# Reading a Minibinder Against DNA-Damage-Inducible Protein D

The target is a DNA-damage-inducible protein D family protein from Bacillota.

Target sequence: MKTEEDLVCGDIKQWNQLLVETAHDAGVITNEEFAIFQNAGYMGLYGGLDVEDIHDRKGLTARQRILDYMGSIELIVNLFRISQTEEKLRKDKVESAEAATKVHYSVGKEVRSAIEKIGGTMPEDLPVPEKSIQQIEKEQMKRLKDKAKKGKLMLDE

Starting design, a 64-residue minibinder and the first baseline: SPETLRELLDRALSMSDRLVRLVERIGEPVSPEQRKTVVKIFLAFFVPNSPGGDDVDDALALVR

Structure prediction before any mutation:
């Protein structure tokens, strides 16, 4: 049974891990192949910007991950890209790194096209949160914990 | 492939609900307008001939 501290960040890690495992089964084996595969998805969704470009645009350090610094809409469309890519790789039984990479790019581009169709804001133009999703979640759990601890003394706070 | 509009709408609504709930559990707010935007994006993704939002509003009315 998951604790409150492990729930949501763990679910996002698991979501991404499923894509990684499916890509490996599809022939994306080496670190270089995986980097190319990952970049393709971002380039499709972000209109040609790769991981490094998006990283720079968000003002992130080398240790900070793009997925950790997204607002609600940006995170949702990236998780959707991950989900649809995983499904397509598995259902189409993709068996080469080159083919897997093309699928990732195509899915990213299709999601971008959907955003354009409805007149939405492109992901590269969405506001960048100051705090990571992990920090936001941790602070929320801390507030709930502090509120429960001082529940009888609501008059104090 | 001849998937009905209802089935495609159901996919879009299910996926949007799942991802919106995940984001809300993190503590990032998702406004009603943002929820509608997400549904429109996913519907436009699944329904290649969607004309840019009005069909989504009509489809949402059919579902509830």

Every structure and every outcome below is computed by a predictor, and none has been measured.

## The facing helices, 1 and 2

Q: What happens with proline in place of Val20 on the binder's helix 1, and tyrosine in place of Phe45 on its helix 2? Val20 only grazes the target's Ile76, while Phe45 sits against the target's Phe80, Gln84, Glu110 and Val111.

A: This variant ranks far worse in the prediction, so the starting design stays the baseline. Tyr45 keeps all four of its neighbors, but Pro20 has no lasting partner, the binder shifts, and Met15 and Leu19 lose contacts with the target's Phe80, Trp15 and Ile76. Proline disrupts helices, which may be the cause, though the two swaps are not separated.

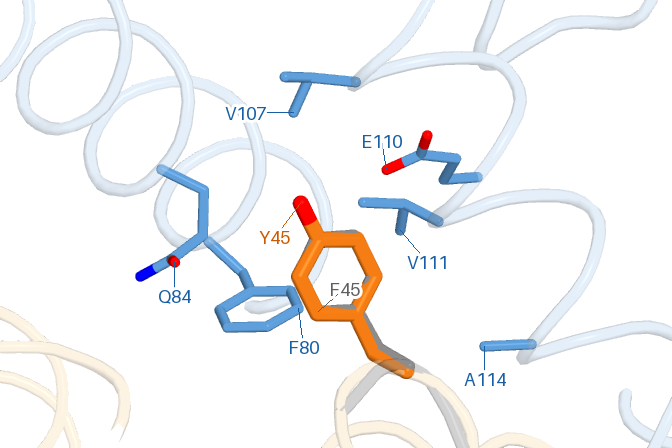
Close-up of tyrosine in place of the binder's Phe45, with the old side chain in gray, the new one in orange and target residues including Phe80, Gln84, Glu110 and Val111 in blue. Dashes in these pictures mark polar contacts in a single prediction; the text counts only contacts that most of the models share.

Q: How does the design respond to alanine in place of Arg18 on helix 1, and glutamine in place of Glu28 in the loop that follows? Arg18 lies against the target's Trp15. Glu28 touches the target's Gly71 and Ile136 and hydrogen-bonds to Ser72, both its side chain and its backbone.

A: The variant comes out level with the baseline, which is kept. Ala18 no longer reaches the target, while Gln28 holds Glu28's contacts and adds a hydrogen bond to the backbone of the target's Met70. Glutamine is about the size of glutamate and still polar, which probably explains why the loop contacts survive.

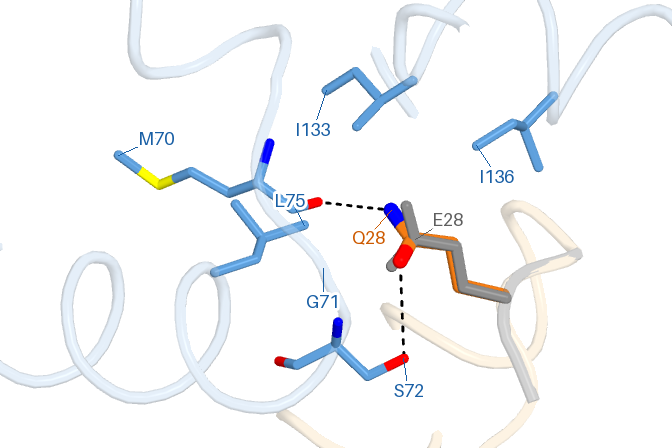
Close-up of glutamine in place of the binder's Glu28, near the target's Met70, Gly71, Ser72 and Ile136.

Q: What if helix 2 takes proline in place of Ile41 and arginine in place of Phe45? Ile41 rests on the target's Ile115 and Ile118; Phe45 has the partners already described.

A: The pair is computed to be strongly unfavorable, ranking far worse, and the baseline stands. The predictor no longer settles on a trustworthy arrangement, so new contacts cannot be read. A helix-disrupting proline and a charge replacing a greasy ring are both plausible culprits, and nothing here tells them apart.

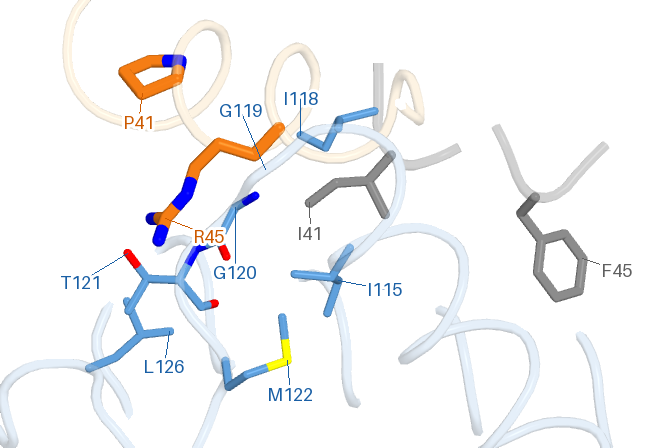
Close-up of arginine in place of Phe45 and proline in place of Ile41, with the variant laid onto the earlier design's pose, near the target's Ile115 and Ile118.

Q: What about serine in place of Gly27 in the loop and isoleucine in place of Gln34 on helix 2? Gly27 makes only slight contact with the target's Ile136 and Gln140, and Gln34 lies against the target's Ile73.

A: Again the variant ranks far worse, and the baseline is unchanged. The predicted binding arrangement is too uncertain to interpret. The original contacts are modest and do not explain so large a drop, nor show which swap matters more.

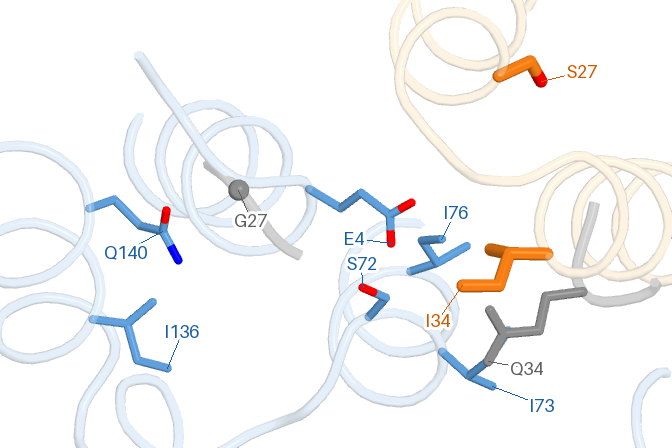
Close-up of isoleucine in place of the binder's Gln34 and serine in place of its Gly27, near the target's Ser72, Ile73, Ile136 and Gln140.

## The loop after helix 1 and its surroundings

Q: Can the binder take lysine in place of Ile26, at the end of helix 1, with threonine in place of Glu28? Ile26 touches the target's Val8, Ile133 and Glu137, and Glu28 still makes its contacts with Gly71, Ser72 and Ile136.

A: The prediction shows no real change, and the baseline remains. Lys26 lies against the target's Ile12 and Ile133 and forms a salt bridge with Glu137, while Thr28 keeps only a contact with Ser72. The new pairing of opposite charges may offset what the shorter threonine gives up.

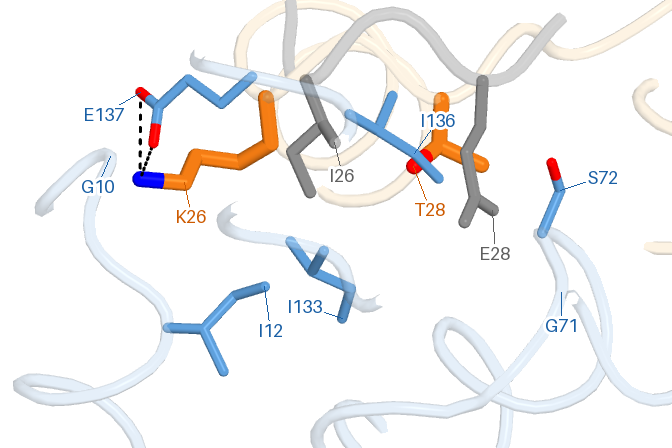
Close-up of lysine in place of the binder's Ile26 and threonine in place of its Glu28, near the target's Ile12, Ser72, Ile133 and Glu137.

Q: What does arginine in place of Glu28 do, combined with glutamine in place of Asn49 near the end of helix 2? Glu28 has its usual loop contacts; Asn49 has no lasting contact with the target.

A: This variant ranks better, and both swaps carry forward into a new baseline. Arg28 hydrogen-bonds to the backbone of the target's Asp68, Met70 and Lys131 and touches Ser72, Pro129 and Ile136. Gln49 hydrogen-bonds to the target's Lys117. Longer polar side chains reaching more partners may account for the gain, but the credit is shared.

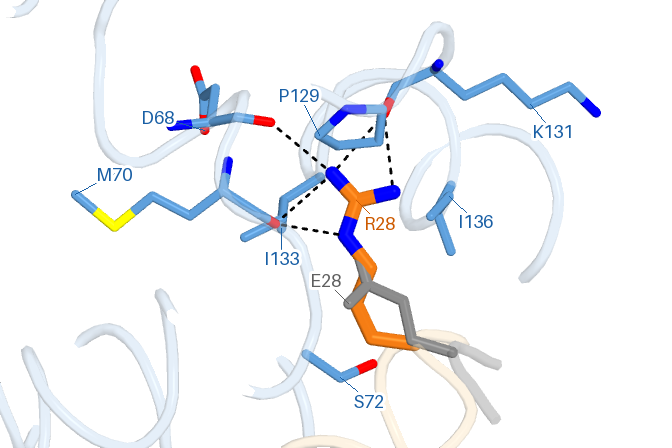
Close-up of arginine in place of the binder's Glu28, near the target's Asp68, Met70, Pro129, Lys131 and Ile136.

Q: From that baseline, what follows from valine in place of Leu22 on helix 1 and glutamine in place of Arg28? Leu22 sits against the target's Trp15, and Arg28 spans the backbone and side-chain contacts just listed.

A: The two designs are predicted to be about equal, so the baseline keeps Leu22 and Arg28. Val22 moves onto the target's Asp11 and Ile12. Gln28 hydrogen-bonds to Ser72 and to the backbone of Met70 and Ser72, and touches Gly71 and Ile136. Either polar side chain seems able to serve this loop, although the valine could be masking a difference.

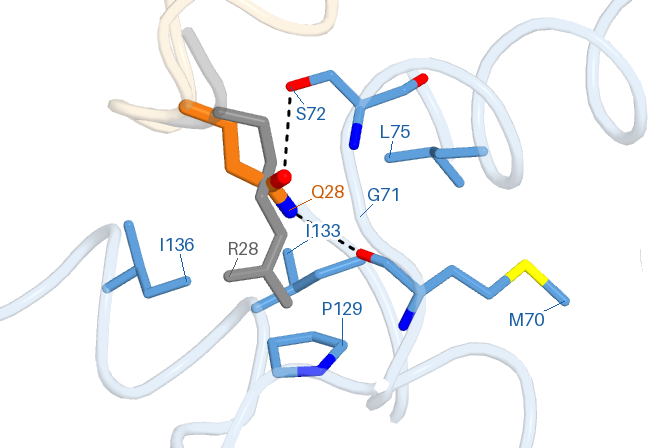
Close-up of glutamine in place of the binder's Arg28, near the target's Met70, Gly71, Ser72 and Ile136.

## The end of helix 2

Q: What comes of tyrosine in place of Phe46 and glutamate in place of Pro48? Phe46 leans on the target's Phe80, and Pro48 has no lasting target contact.

A: The variant comes out ahead in the prediction, and both swaps join the baseline. Tyr46 stays on Phe80, Glu48 forms a salt bridge with the target's Lys117, and Gln49 switches its hydrogen bond from Lys117 to Glu110. Removing a proline from a helix may help, but the tyrosine's share is unknown.

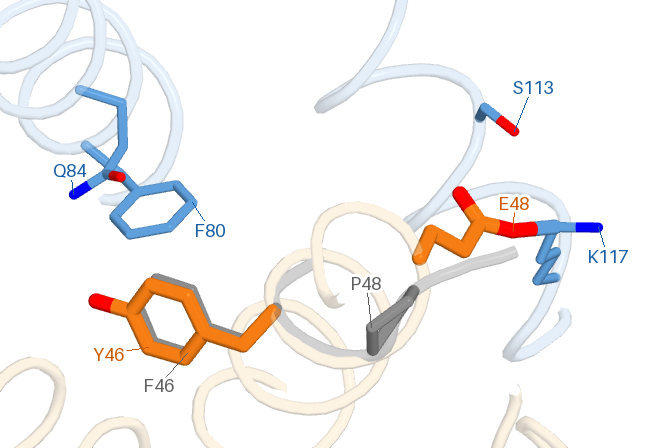
Close-up of tyrosine in place of the binder's Phe46 and glutamate in place of its Pro48, near the target's Phe80 and Lys117.

## The center of the interface and its edges

Q: How does the baseline take serine in place of Pro29 in the loop and tryptophan in place of Val38 on helix 2? Pro29 makes a backbone hydrogen bond to the target's Ser72, and Val38 lies on the target's Ile76.

A: It ranks worse, so neither swap is kept. Ser29 loses the hydrogen bond. Trp38 touches both Ser72 and Ile76, but the neighboring Val23 lets go of Ser72 and Leu75. Tryptophan's bulk may crowd the site, though the serine could also contribute.

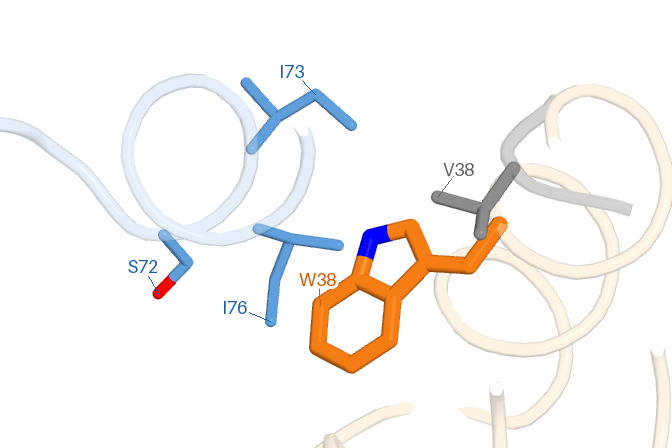
Close-up of tryptophan in place of the binder's Val38, near the target's Ser72, Ile73 and Ile76.

Q: What about leucine in place of Ile41 and methionine in place of Glu48, both on helix 2? Ile41 touches the target's Ile115 and Ile118, and Glu48 pairs with the target's Lys117.

A: The prediction puts this variant on a par with the baseline, which stays. Leu41 keeps both isoleucines and adds Ala114; Met48 trades the salt bridge for contacts with Ser113, Ala114 and Lys117. Leucine is as greasy as isoleucine and of equal size, a likely reason position 41 accepts it.

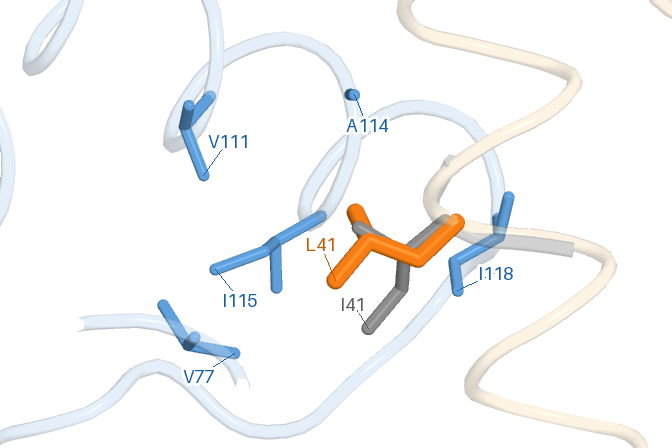
Close-up of leucine in place of the binder's Ile41, near the target's Ala114, Ile115 and Ile118.

Q: And phenylalanine in place of Leu19 on helix 1, with arginine in place of Val38 on helix 2? Leu19 touches the target's Trp15, Ile76, Leu79 and Phe80, while Val38 covers Ile76.

A: The combination is computed to be very unfavorable, ranking far worse, and the baseline holds. Phe19 retains all four partners, and Arg38 touches Ile73 and Ile76, so the contact list shows little loss. A charge placed among greasy side chains is one possible cost.

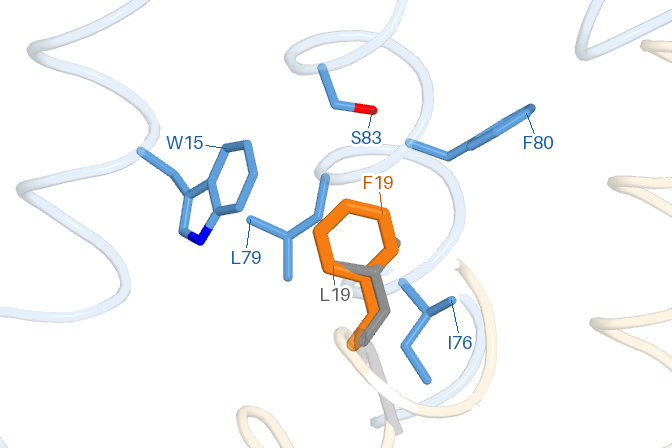
Close-up of phenylalanine in place of the binder's Leu19, near the target's Trp15, Ile76, Leu79 and Phe80.

Q: What if aspartate stands in place of Ile41 and arginine in place of Glu48? The old pair touches the target's Ile115 and Ile118 and bridges to Lys117.

A: No clear difference is predicted, and the baseline is retained. Asp41 makes only faint contact with the target's Val77, Ala114, Ile115 and Ile118. Meanwhile Arg48 forms a salt bridge with Glu110, and the binder's Asp57 forms one with Lys117. These new charge pairs may compensate for the weakened greasy contact.

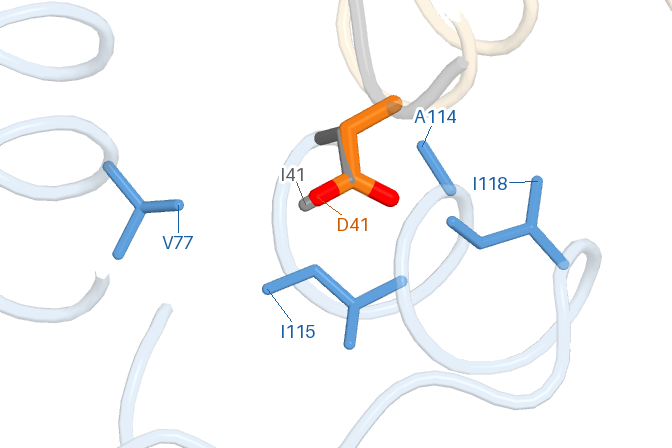
Close-up of aspartate in place of the binder's Ile41, near the target's Val77, Ala114, Ile115 and Ile118.

Q: How much changes with alanine in place of Ile26 and isoleucine in place of Phe42? Ile26 now touches the target's Cys9, Ile12 and Ile133; Phe42, on helix 2, touches Ile76 and Phe80.

A: Very little: the variant ranks about even, and the baseline is unchanged. Ala26 keeps only Ile133, and Ile42 keeps only Phe80. Both replacements remain nonpolar, which may soften the loss of contact.

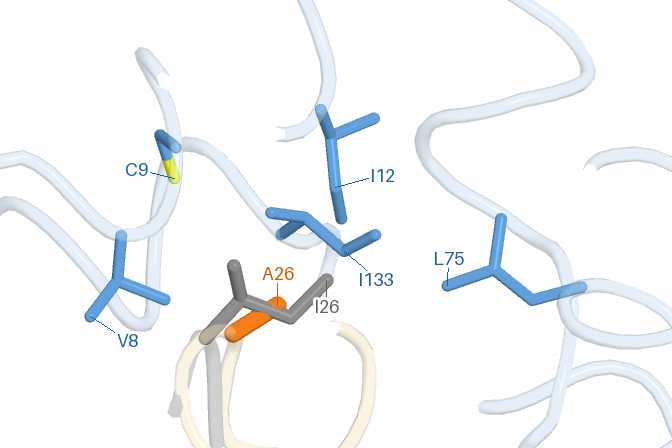
Close-up of alanine in place of the binder's Ile26, near the target's Cys9, Ile12 and Ile133.

Q: What does aspartate in place of Val30 in the loop do alongside valine in place of Ile41? Val30 has slight contact with the target's Ser72 and Ile76, and Ile41 rests on Ile115 and Ile118.

A: It comes out behind in the prediction, leaving the baseline as it is. Asp30 still grazes the same residues and Val41 keeps both of its own, but nearby Pro29 loses its hydrogen bond to Ser72 and Arg28 its contact with Ile136. A negative charge beside greasy Ile76 may be unwelcome, though the swaps are not tested apart.

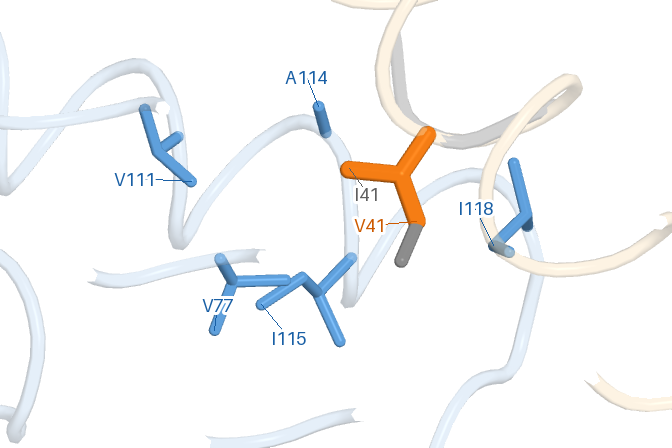
Close-up of valine in place of the binder's Ile41, near the target's Ile115 and Ile118.

Q: At the end of helix 2, what follows from histidine in place of Glu48 and arginine in place of Gln49? Glu48 pairs with the target's Lys117, and Gln49 hydrogen-bonds to its Glu110.

A: The variant neither gains nor loses appreciably in the prediction, and the baseline stays. His48 has no lasting partner, but Arg49 forms a salt bridge with Glu110. That attraction between opposite charges may make up for the lost one.

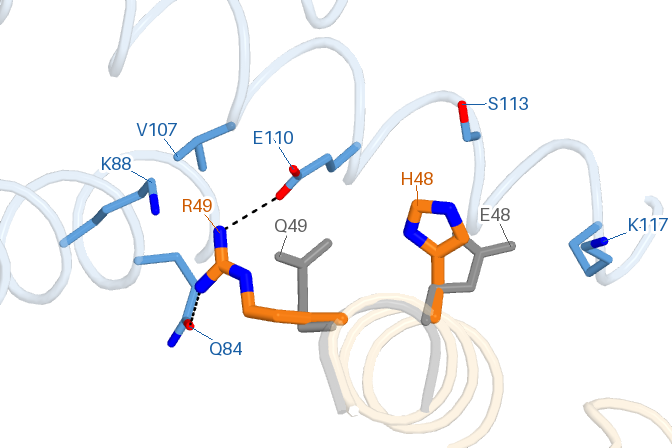
Close-up of arginine in place of the binder's Gln49 and histidine in place of its Glu48, near the target's Glu110 and Lys117.

Q: What if leucine replaces two residues at once, in place of Met15 on helix 1 and in place of Ile41 on helix 2? Met15 touches the target's Trp15 and Phe80; Ile41 has its usual pair of isoleucines.

A: The result is a near tie, and the baseline is kept. Leu15 holds both of Met15's partners, and Leu41 touches Ala114 and Ile115. Exchanging one greasy side chain for another of similar size plausibly changes little.

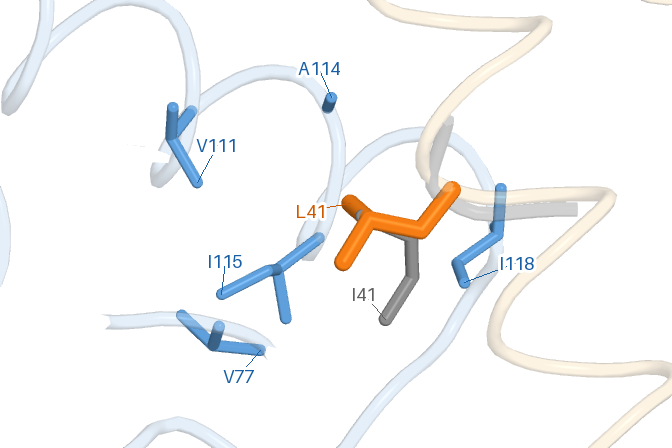
Close-up of leucine in place of the binder's Ile41, near the target's Ala114, Ile115 and Ile118.

Q: What about isoleucine in place of Val23 on helix 1 and threonine in place of Ile41? Val23 touches the target's Ser72, Leu75 and Ile76, and Ile41 again covers Ile115 and Ile118.

A: This one also ranks about the same, and neither swap is adopted. Ile23 keeps all three partners, while Thr41 touches only Ala114. The added bulk at position 23 is small and greasy, so it probably fits without much disturbance.

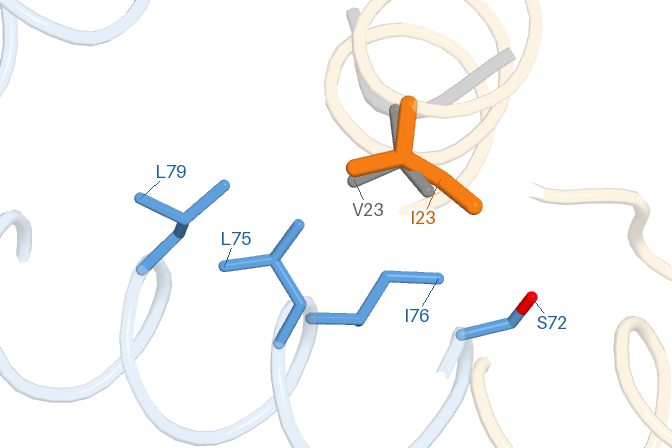
Close-up of isoleucine in place of the binder's Val23, near the target's Ser72, Leu75 and Ile76.

The best design overall is therefore the baseline carrying Arg28, Tyr46, Glu48 and Gln49, and it is predicted to rank far better than the starting design.

Final design: SPETLRELLDRALSMSDRLVRLVERIGRPVSPEQRKTVVKIFLAFYVEQSPGGDDVDDALALVR

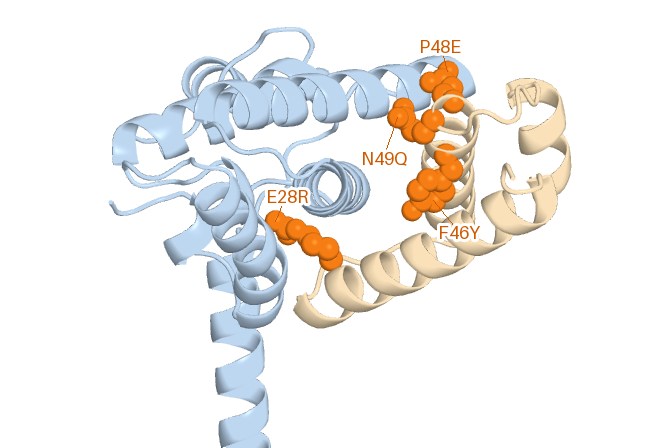
The whole final complex, with the target in pale blue, the binder in pale orange and the side chains that differ from the start shown as orange spheres.

## What this target wants from a binder

The predictions favor a greasy center. Binder residues Met15, Leu19, Val23, Val38, Phe42 and Phe45 cover the target's Trp15, Ile76, Leu79 and Phe80. Leucine at 15 and isoleucine at 23 or 42 appear acceptable. Valine is the safest choice seen at 38, since tryptophan and arginine there both accompany worse rankings, each alongside another swap.

Around that center, polar reach looks useful. Position 28 suits a side chain that can hydrogen-bond around the target's Met70 and Ser72; arginine is in the best design, but glutamine may do as well. Near the end of helix 2, positions 48 and 49 face the target's Lys117 and Glu110. Glutamate and glutamine serve there, yet other pairings rank about level, so no single charge pair looks essential.

Position 41 is forgiving: leucine, aspartate and threonine all appear in variants that hold level. Position 26 tolerates lysine or alanine in similar company.

The predictions advise against proline within helices 1 and 2, as both variants that introduce it rank far worse. They also urge caution with aspartate at 30, and with changes to Phe45, Gly27 or Gln34, although every one of these warnings comes from paired swaps and none is proven alone.